# Shaping a minibinder against a Halorubrum output domain

The surface covered by this binder, on a halobacterial output domain-containing protein from Halorubrum, consists of an exposed strand edge and the helical stretch beside it, with hydrophobic side chains lining the space between them. All structures and outcomes here were computed, so each statement about binding is a prediction from a modelled interface, not a measurement.

Target sequence: MTDVDRVAVESSAERGREHRDTYDWTATSPSAGVVETVATATGRDPLALPQLYDSVETDALDSLVRASGCGLSVTFGFAGCEVTAESDGTVSVRPLGADDDAEP

Starting binder, 82 residues: SPPFVYVKFSDPYAPLAEIFFDVVRNGMSLEEARERLVREFPGYDPDEVGEIFSLLAKLMKIEDPEIEELPEEVVRELRERQ

Here is the predicted structure of the unmutated complex.
């Protein structure tokens, strides 16, 4: 049974190999920032990543994160990573299954 | 392996999560939620909050189409908002 309210952030932690970038949401969409940060963090071509819309509603993500000053953060799984996008411009990426078998 | 989405309200917006829970779980209307917001938390713009609630509902629907049927996940989210 998976507890939805208990993000595996705190107790199944292996290494906190967190990669973080900062964006200006008036110039870059949150969706674009997410893809770019994940590509950098994983060393993968952005075109080789899964489609973001398969993991999260991209229009809602963009609108929520751009609603600046509200103190929101959205965390979701994408491309084998835990991704957090914040209203202040921060995107944080951390592997979900660190030290697993390295299959494609 | 279904996708997951988690939203966290940082202070000073933690009370919004509780109101959002009442809308989702208990069928509180957006109008009633707006009235409560104005009365209990006058520092928030109720139109802006209503838009945020609509977007949150849209976002979480992709993650779990049964969230309206399982309010216990929302209750656990509120417990994490300390």
């Amino acid at each position: 049974m998976t507890d939805v309210d208990r993000v595996a952030v705190e107790s199944s932690a292996e290494r906190g190999r967190e990669h973080r970038d900062t964006y200006d949401w008036t110039a870059t969409s949150p969706s674009a920032g997410v893809v770019e940060t994940v590509a950098t963090a994983t060393g993968r071509d952005p075109l080789a990543l899964p489609q973001l819309y398969d993991s999260v509603e991209t229009d809602a993500l963009d609108s929520l994160v751009r609603a600046s000053g509200c103190g929101l953060s959205v965390t979701f799984g994408f491309a084998g990573c835990e991704v957090t996008a914040e209203s202040d411009g921060t995107v944080s990426v951390r592997p979900l299954g660190a030290d697993d078998d390295a299959e494609p | 392996s279904p996708p997951f989405v988690y939203v966290k309200f940082s202070d000073p917006y933690a009370p919004l999560a509780e109101i959002f829970f009442d809308v989702v779980r208990n069928g509180m209307s957006l109008e009633e939620a707006r009235e409560r917001l104005v009365r209990e938390f006058p520092g928030y713009d109720p139109d802006e909050v209503g838009e945020i609630f609509s977007l949150l509902a849209k976002l979480m629907k992709i993650e779990d189409p049964e969230i309206e049927e399982l309010p216990e996940e929302v209750v656990r989210e509120l417990r994490e908002r300390q």

The binder's first strand paired with that edge, Y6, K8 and the loop residue S10 making backbone hydrogen bonds to target T75, S73 and G71. Its third helix laid L55, L56, K58 and L59 against the helical stretch. Each round was compared with the template, the best design up to that point. Residues belong to the binder unless marked as the target's.

## Round 1: F to L at position 4, K to L at position 58

The variant's predicted interaction kept about the strength of the template, which was retained. F4 had rested on target T75, F76 and G77, and K58 on target E57 and A60, whereas the leucines only grazed them. A new contact between K61 and target E57 may have compensated.

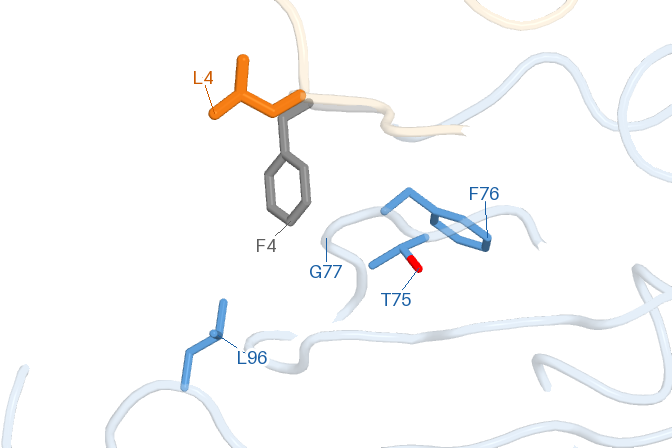
F to L at position 4, with the old side chain gray, the new one orange, and target T75, F76, G77 and L96 blue. In every panel, a dashed line is a polar contact in that particular model; the text counts only contacts that most of the models share.

## Round 2: L to H at position 59, E to P at position 77, E to Q at position 80

The computed verdict was detrimental, and the changes were dropped. L59 had nestled among target V56, A60, L61, L64 and V74, but the variant could not be placed reliably. Polar histidine probably suits that pocket poorly, though proline could also have disturbed the fourth helix, away from the interface.

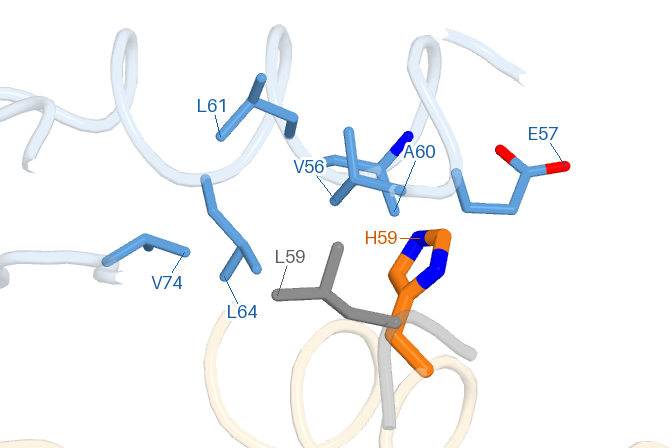
L to H at position 59, overlaid on the template's pose among target V56, A60, L61, L64 and V74.

## Round 3: K to S at position 8, L to V at position 55

In the model, this pair appeared to leave the binder worse at binding, and it was set aside. No dependable pose emerged. K8 had bonded through its backbone, while L55 had lain across target A60, S63 and L64. Valine, shorter and less suited to a helix, is a plausible cause.

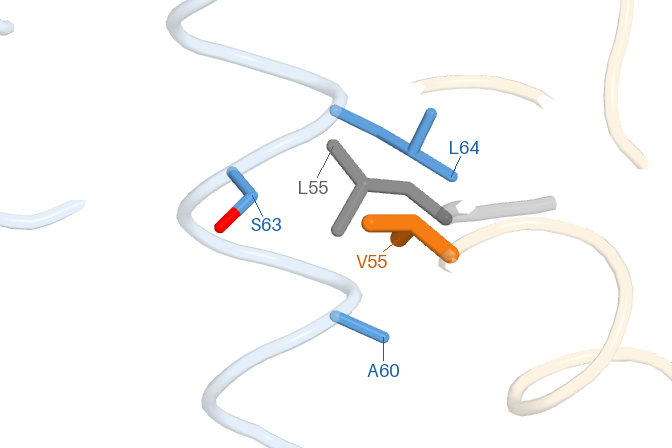
L to V at position 55, beside target A60, S63 and L64.

## Round 4: V to I at position 5, K to H at position 8

With these strand changes, predicted binding got better, and both entered the template. The larger I5 settled against target F76, which valine had only brushed, and H8 kept the backbone bond to target S73. Elsewhere, L59 gained a backbone bond to target E57 but lost touch with target V74, among other shifts. Neither change could be credited alone.

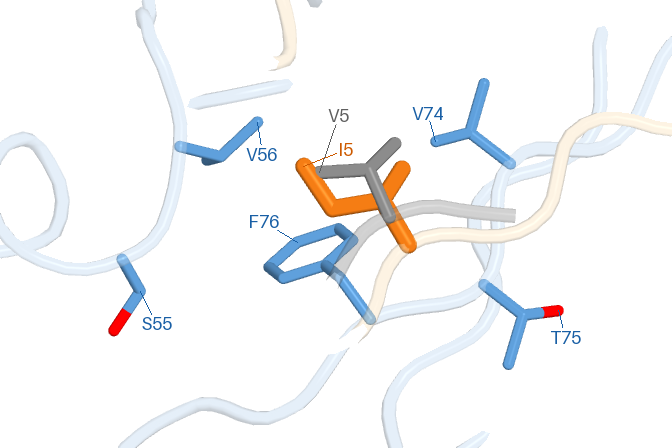
V to I at position 5, near target V56, V74 and F76.

## Round 5: F to M at position 9, E to R at position 68

The modelled interaction gained strength over the template, and both changes were kept. M9, at the strand's end, leaned on target L72 as phenylalanine had, while position 68 in the fourth helix made no lasting contact. I5 shifted from target F76 to V56, and Y13 regained a contact with target C70. Flexible methionine may have let the strand seat differently.

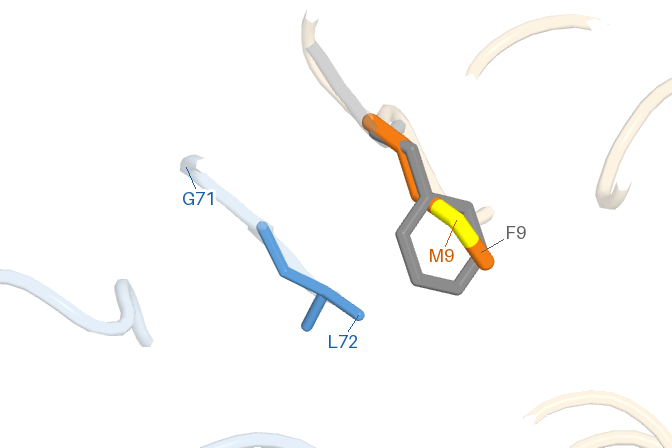
F to M at position 9, beside target G71 and L72.

## Round 6: I to V at position 5, K to A at position 61

These changes were predicted to be detrimental and were discarded. V5 lost the packing on target V56. The loop residue K61 had hydrogen-bonded to the backbone of target Y53 and lain along target V56 and E57. Alanine, presumably too short, did neither.

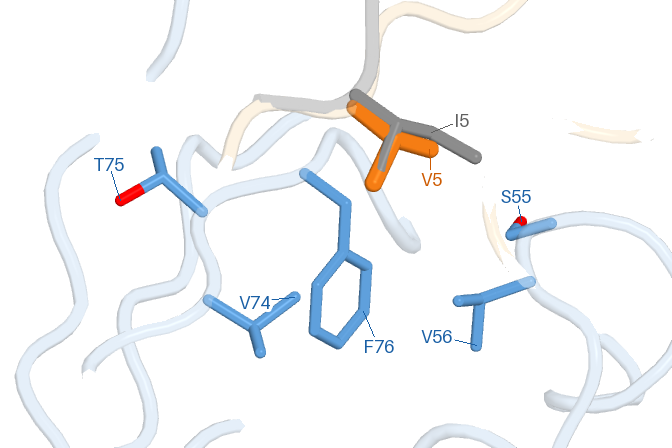
I to V at position 5, near target V56, V74 and F76.

## Round 7: M to L at position 9, L to P at position 55

The modelled binder appeared far worse at binding, so the template stood. L9 still met target L72, while P55 kept target A60 and L64 but lost S63. Proline lacks the amide hydrogen a helix relies on, so strain in the third helix seems likelier to matter than that lost contact.

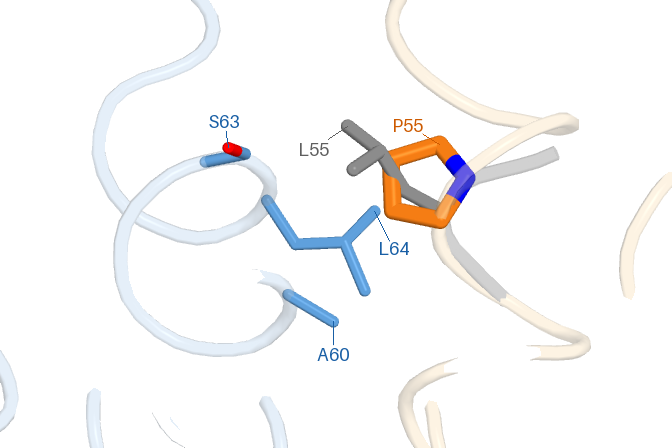
L to P at position 55, facing target A60, S63 and L64.

## Round 8: I to V at position 5, I to L at position 52

Here predicted binding improved, and the pair was carried forward. V5 loosened its contact with target V56, and position 52 in the third helix only skimmed target L64 before and after. The contacts do not explain the gain. Valine's success in this pairing does suggest that losing K61 was the trouble in round 6.

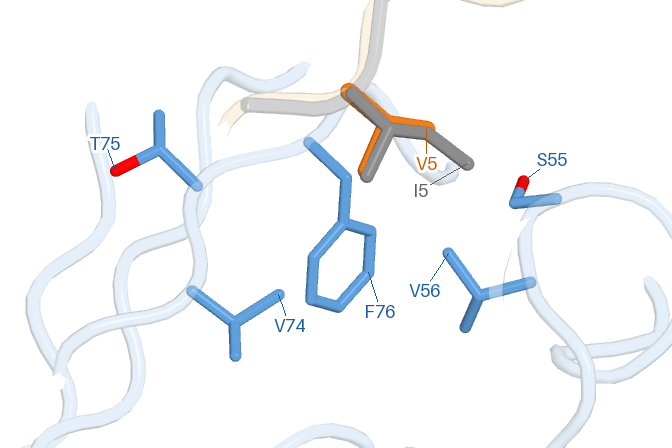
I to V at position 5, alongside target S55, V56, T75 and F76.

## Round 9: Y to S at position 6, K to Y at position 61

The computed interaction roughly matched the template's, and neither change was adopted. S6 preserved the backbone bond to target T75, which needs no particular side chain. Y61 kept lysine's bond to the backbone of target Y53 and lay against target Y53, V56 and E57.

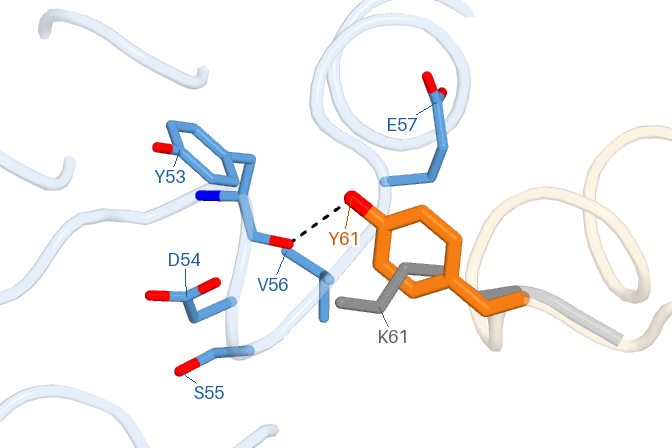
K to Y at position 61, beside target Y53, V56 and E57.

## Round 10: D to G at position 11, D to E at position 47, L to M at position 56

The predicted effect was beneficial, and all three joined the template. Neither loop position 11 nor helix position 47 held a steady contact before or after. M56 took over leucine's packing on target L64, and V5 closed onto target V56. Methionine may have fitted better, but indirect effects of the other changes are also possible.

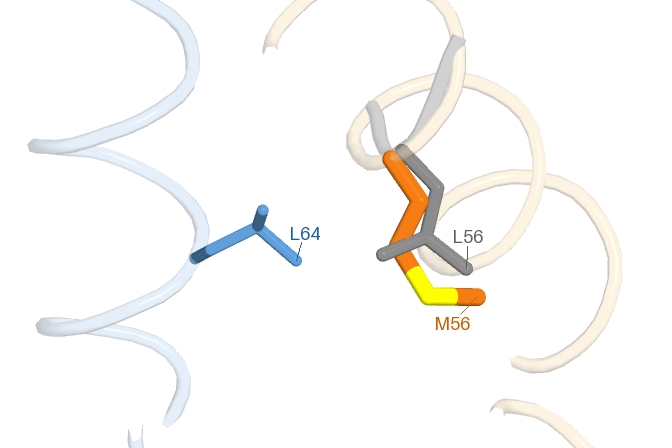
L to M at position 56, against target L64.

## Round 11: M to F at position 9, L to F at position 52, L to P at position 59

In the model, this trio left the binder far worse at binding, and it was rejected. M9 had touched target L72, L52 had come to rest on target C70, and L59 had filled the hydrophobic pocket, but the variant had no trustworthy pose. Proline would likely underfill that pocket and distort the helix, although either bulky phenylalanine could have contributed.

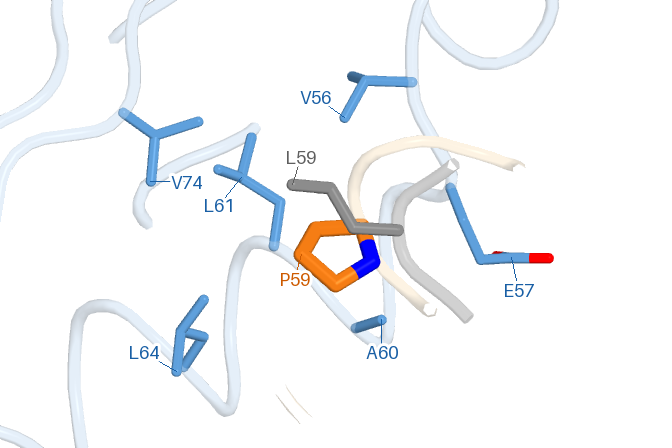
L to P at position 59, among target V56, A60, L61, L64 and V74.

## Round 12: F to L at position 4, K to T at position 61

Predicted binding got worse, and the template stayed. F4 had spread across target T75, F76, G77, E82 and L96, whereas leucine merely brushed the first two. T61 lost the bond to target Y53 and hardly reached target E57, and V5, V7 and L55 also shed contacts. Since L4 was tolerated in round 1, on an earlier template, suspicion falls more on the short threonine.

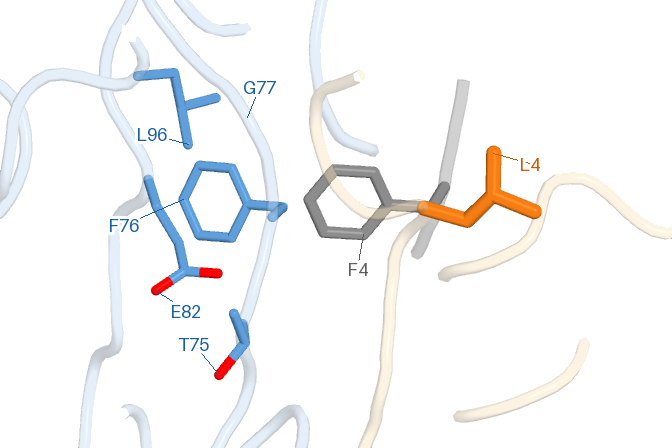
F to L at position 4, near target T75, F76, G77, E82 and L96.

## Round 13: M to S at position 9, K to R at position 58

The modelled interaction lost strength against the template, and both changes were dropped. S9 still touched target L72 and bonded to the backbone of target C70 and G71, while R58 traded lysine's packing for a salt bridge to target E57. However, S10 lost its bonds to target G71, and V7 left target V74. The new polar contacts apparently did not repay the disturbance along the strand.

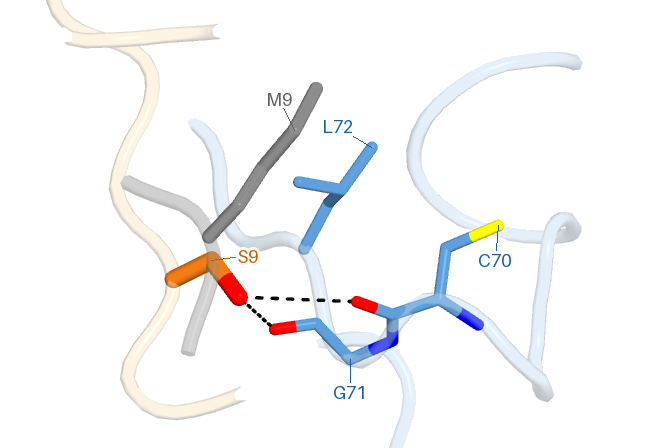
M to S at position 9, beside target C70, G71 and L72.

## Round 14: H to R at position 8, L to E at position 59

The computed verdict was strongly detrimental, and neither change survived. R8 kept the backbone bond to target S73. E59 stayed in the pocket and bonded to the backbone of target E57 and L61, but no longer reached target V74, and V5 and M56 lost packing too. Burying a carboxylate among hydrophobic side chains probably cost more than those bonds returned.

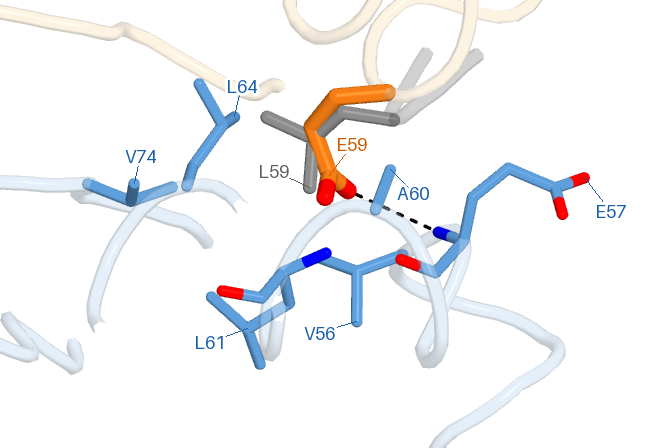
L to E at position 59, among target V56, E57, A60, L61 and L64.

## Round 15: H to R at position 8, M to L at position 56, R to E at position 68

The model suggested a poorer binder, so the template held. R8 still bonded to target S73, L56 still met target L64, and position 68 remained out of contact. Only V5's packing on target V56 disappeared, which explains little, though two of the changes reversed parts of earlier gains.

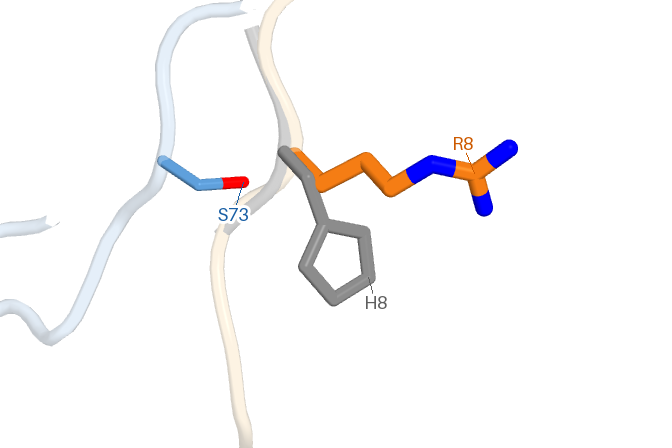
H to R at position 8, opposite target S73.

## Round 16: L to V at position 55, K to V at position 58

With these two valines, predicted binding got far worse, and they were discarded. V55 lost target S63, V58 retained target E57 and A60, and L59 slipped off target V74. Two beta-branched residues a turn apart may have unsettled the helix that positions L59.

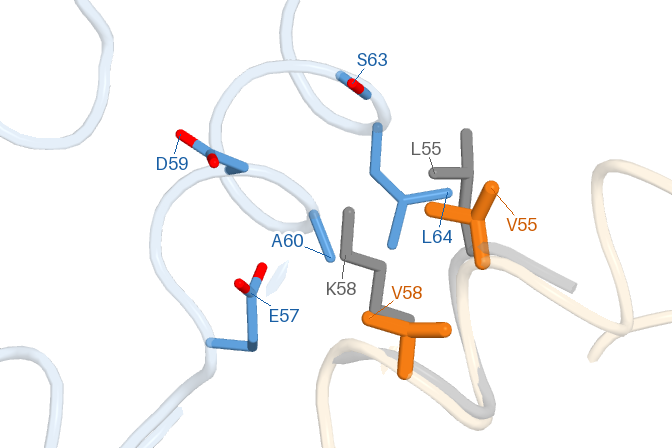
L to V at position 55 and K to V at position 58, facing target E57, A60, S63 and L64.

## Round 17: F to Y at position 4, K to Y at position 61

The predicted interaction kept about the same strength, leaving the template unchanged. Y4 exchanged much of phenylalanine's packing for hydrogen bonds to target G77 and E82, while still touching target L96. Y61 preserved lysine's contacts and added a bond to the backbone of target V56. Gains and losses seemingly balanced.

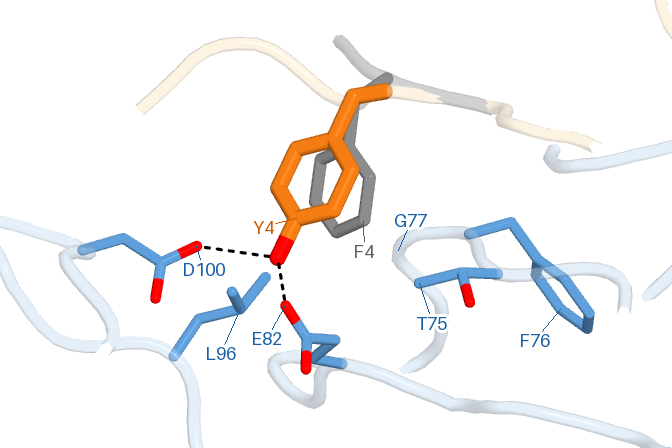
F to Y at position 4, near target G77, E82 and L96.

## The final design and what this target wants

The best design was the template from round 10, predicted to bind far better than the start. It carried H8, M9, G11, E47, L52, M56 and R68, with position 5 back at valine.

Final sequence: SPPFVYVHMSGPYAPLAEIFFDVVRNGMSLEEARERLVREFPGYDPEEVGELFSLMAKLMKIEDPEIRELPEEVVRELRERQ

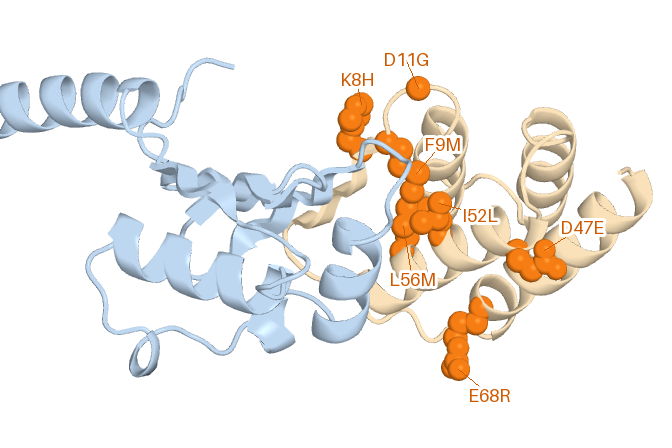
The final complex, with the target pale blue, the binder pale orange, and side chains that differ from the start as orange spheres.

The predictions favor a strand paired with the target's edge, with positions 6, 8 and 10 bonding through their backbones to target T75, S73 and G71. Nonpolar side chains support it: F4 over target T75 to G77, V5 against target V56 and F76, V7 against target L72 and V74, and M9 on target L72. Positions 4 and 6 appeared to allow some variation.

On the helix, they favor leucine at 59 in the hydrophobic pocket and at 55 across target A60, S63 and L64, flanked by L52, M56 and K58. Position 61 did best with a long side chain able to hydrogen-bond to the backbone of target Y53, either lysine or tyrosine.

They argue against polar or charged residues at 59, proline at 55 or 59, valine at 55, short side chains at 61 and serine at 9. Because changes always came in groups, these preferences remain inferences, but extra hydrogen bonds did not improve predicted binding when they came at the expense of packing or strand pairing.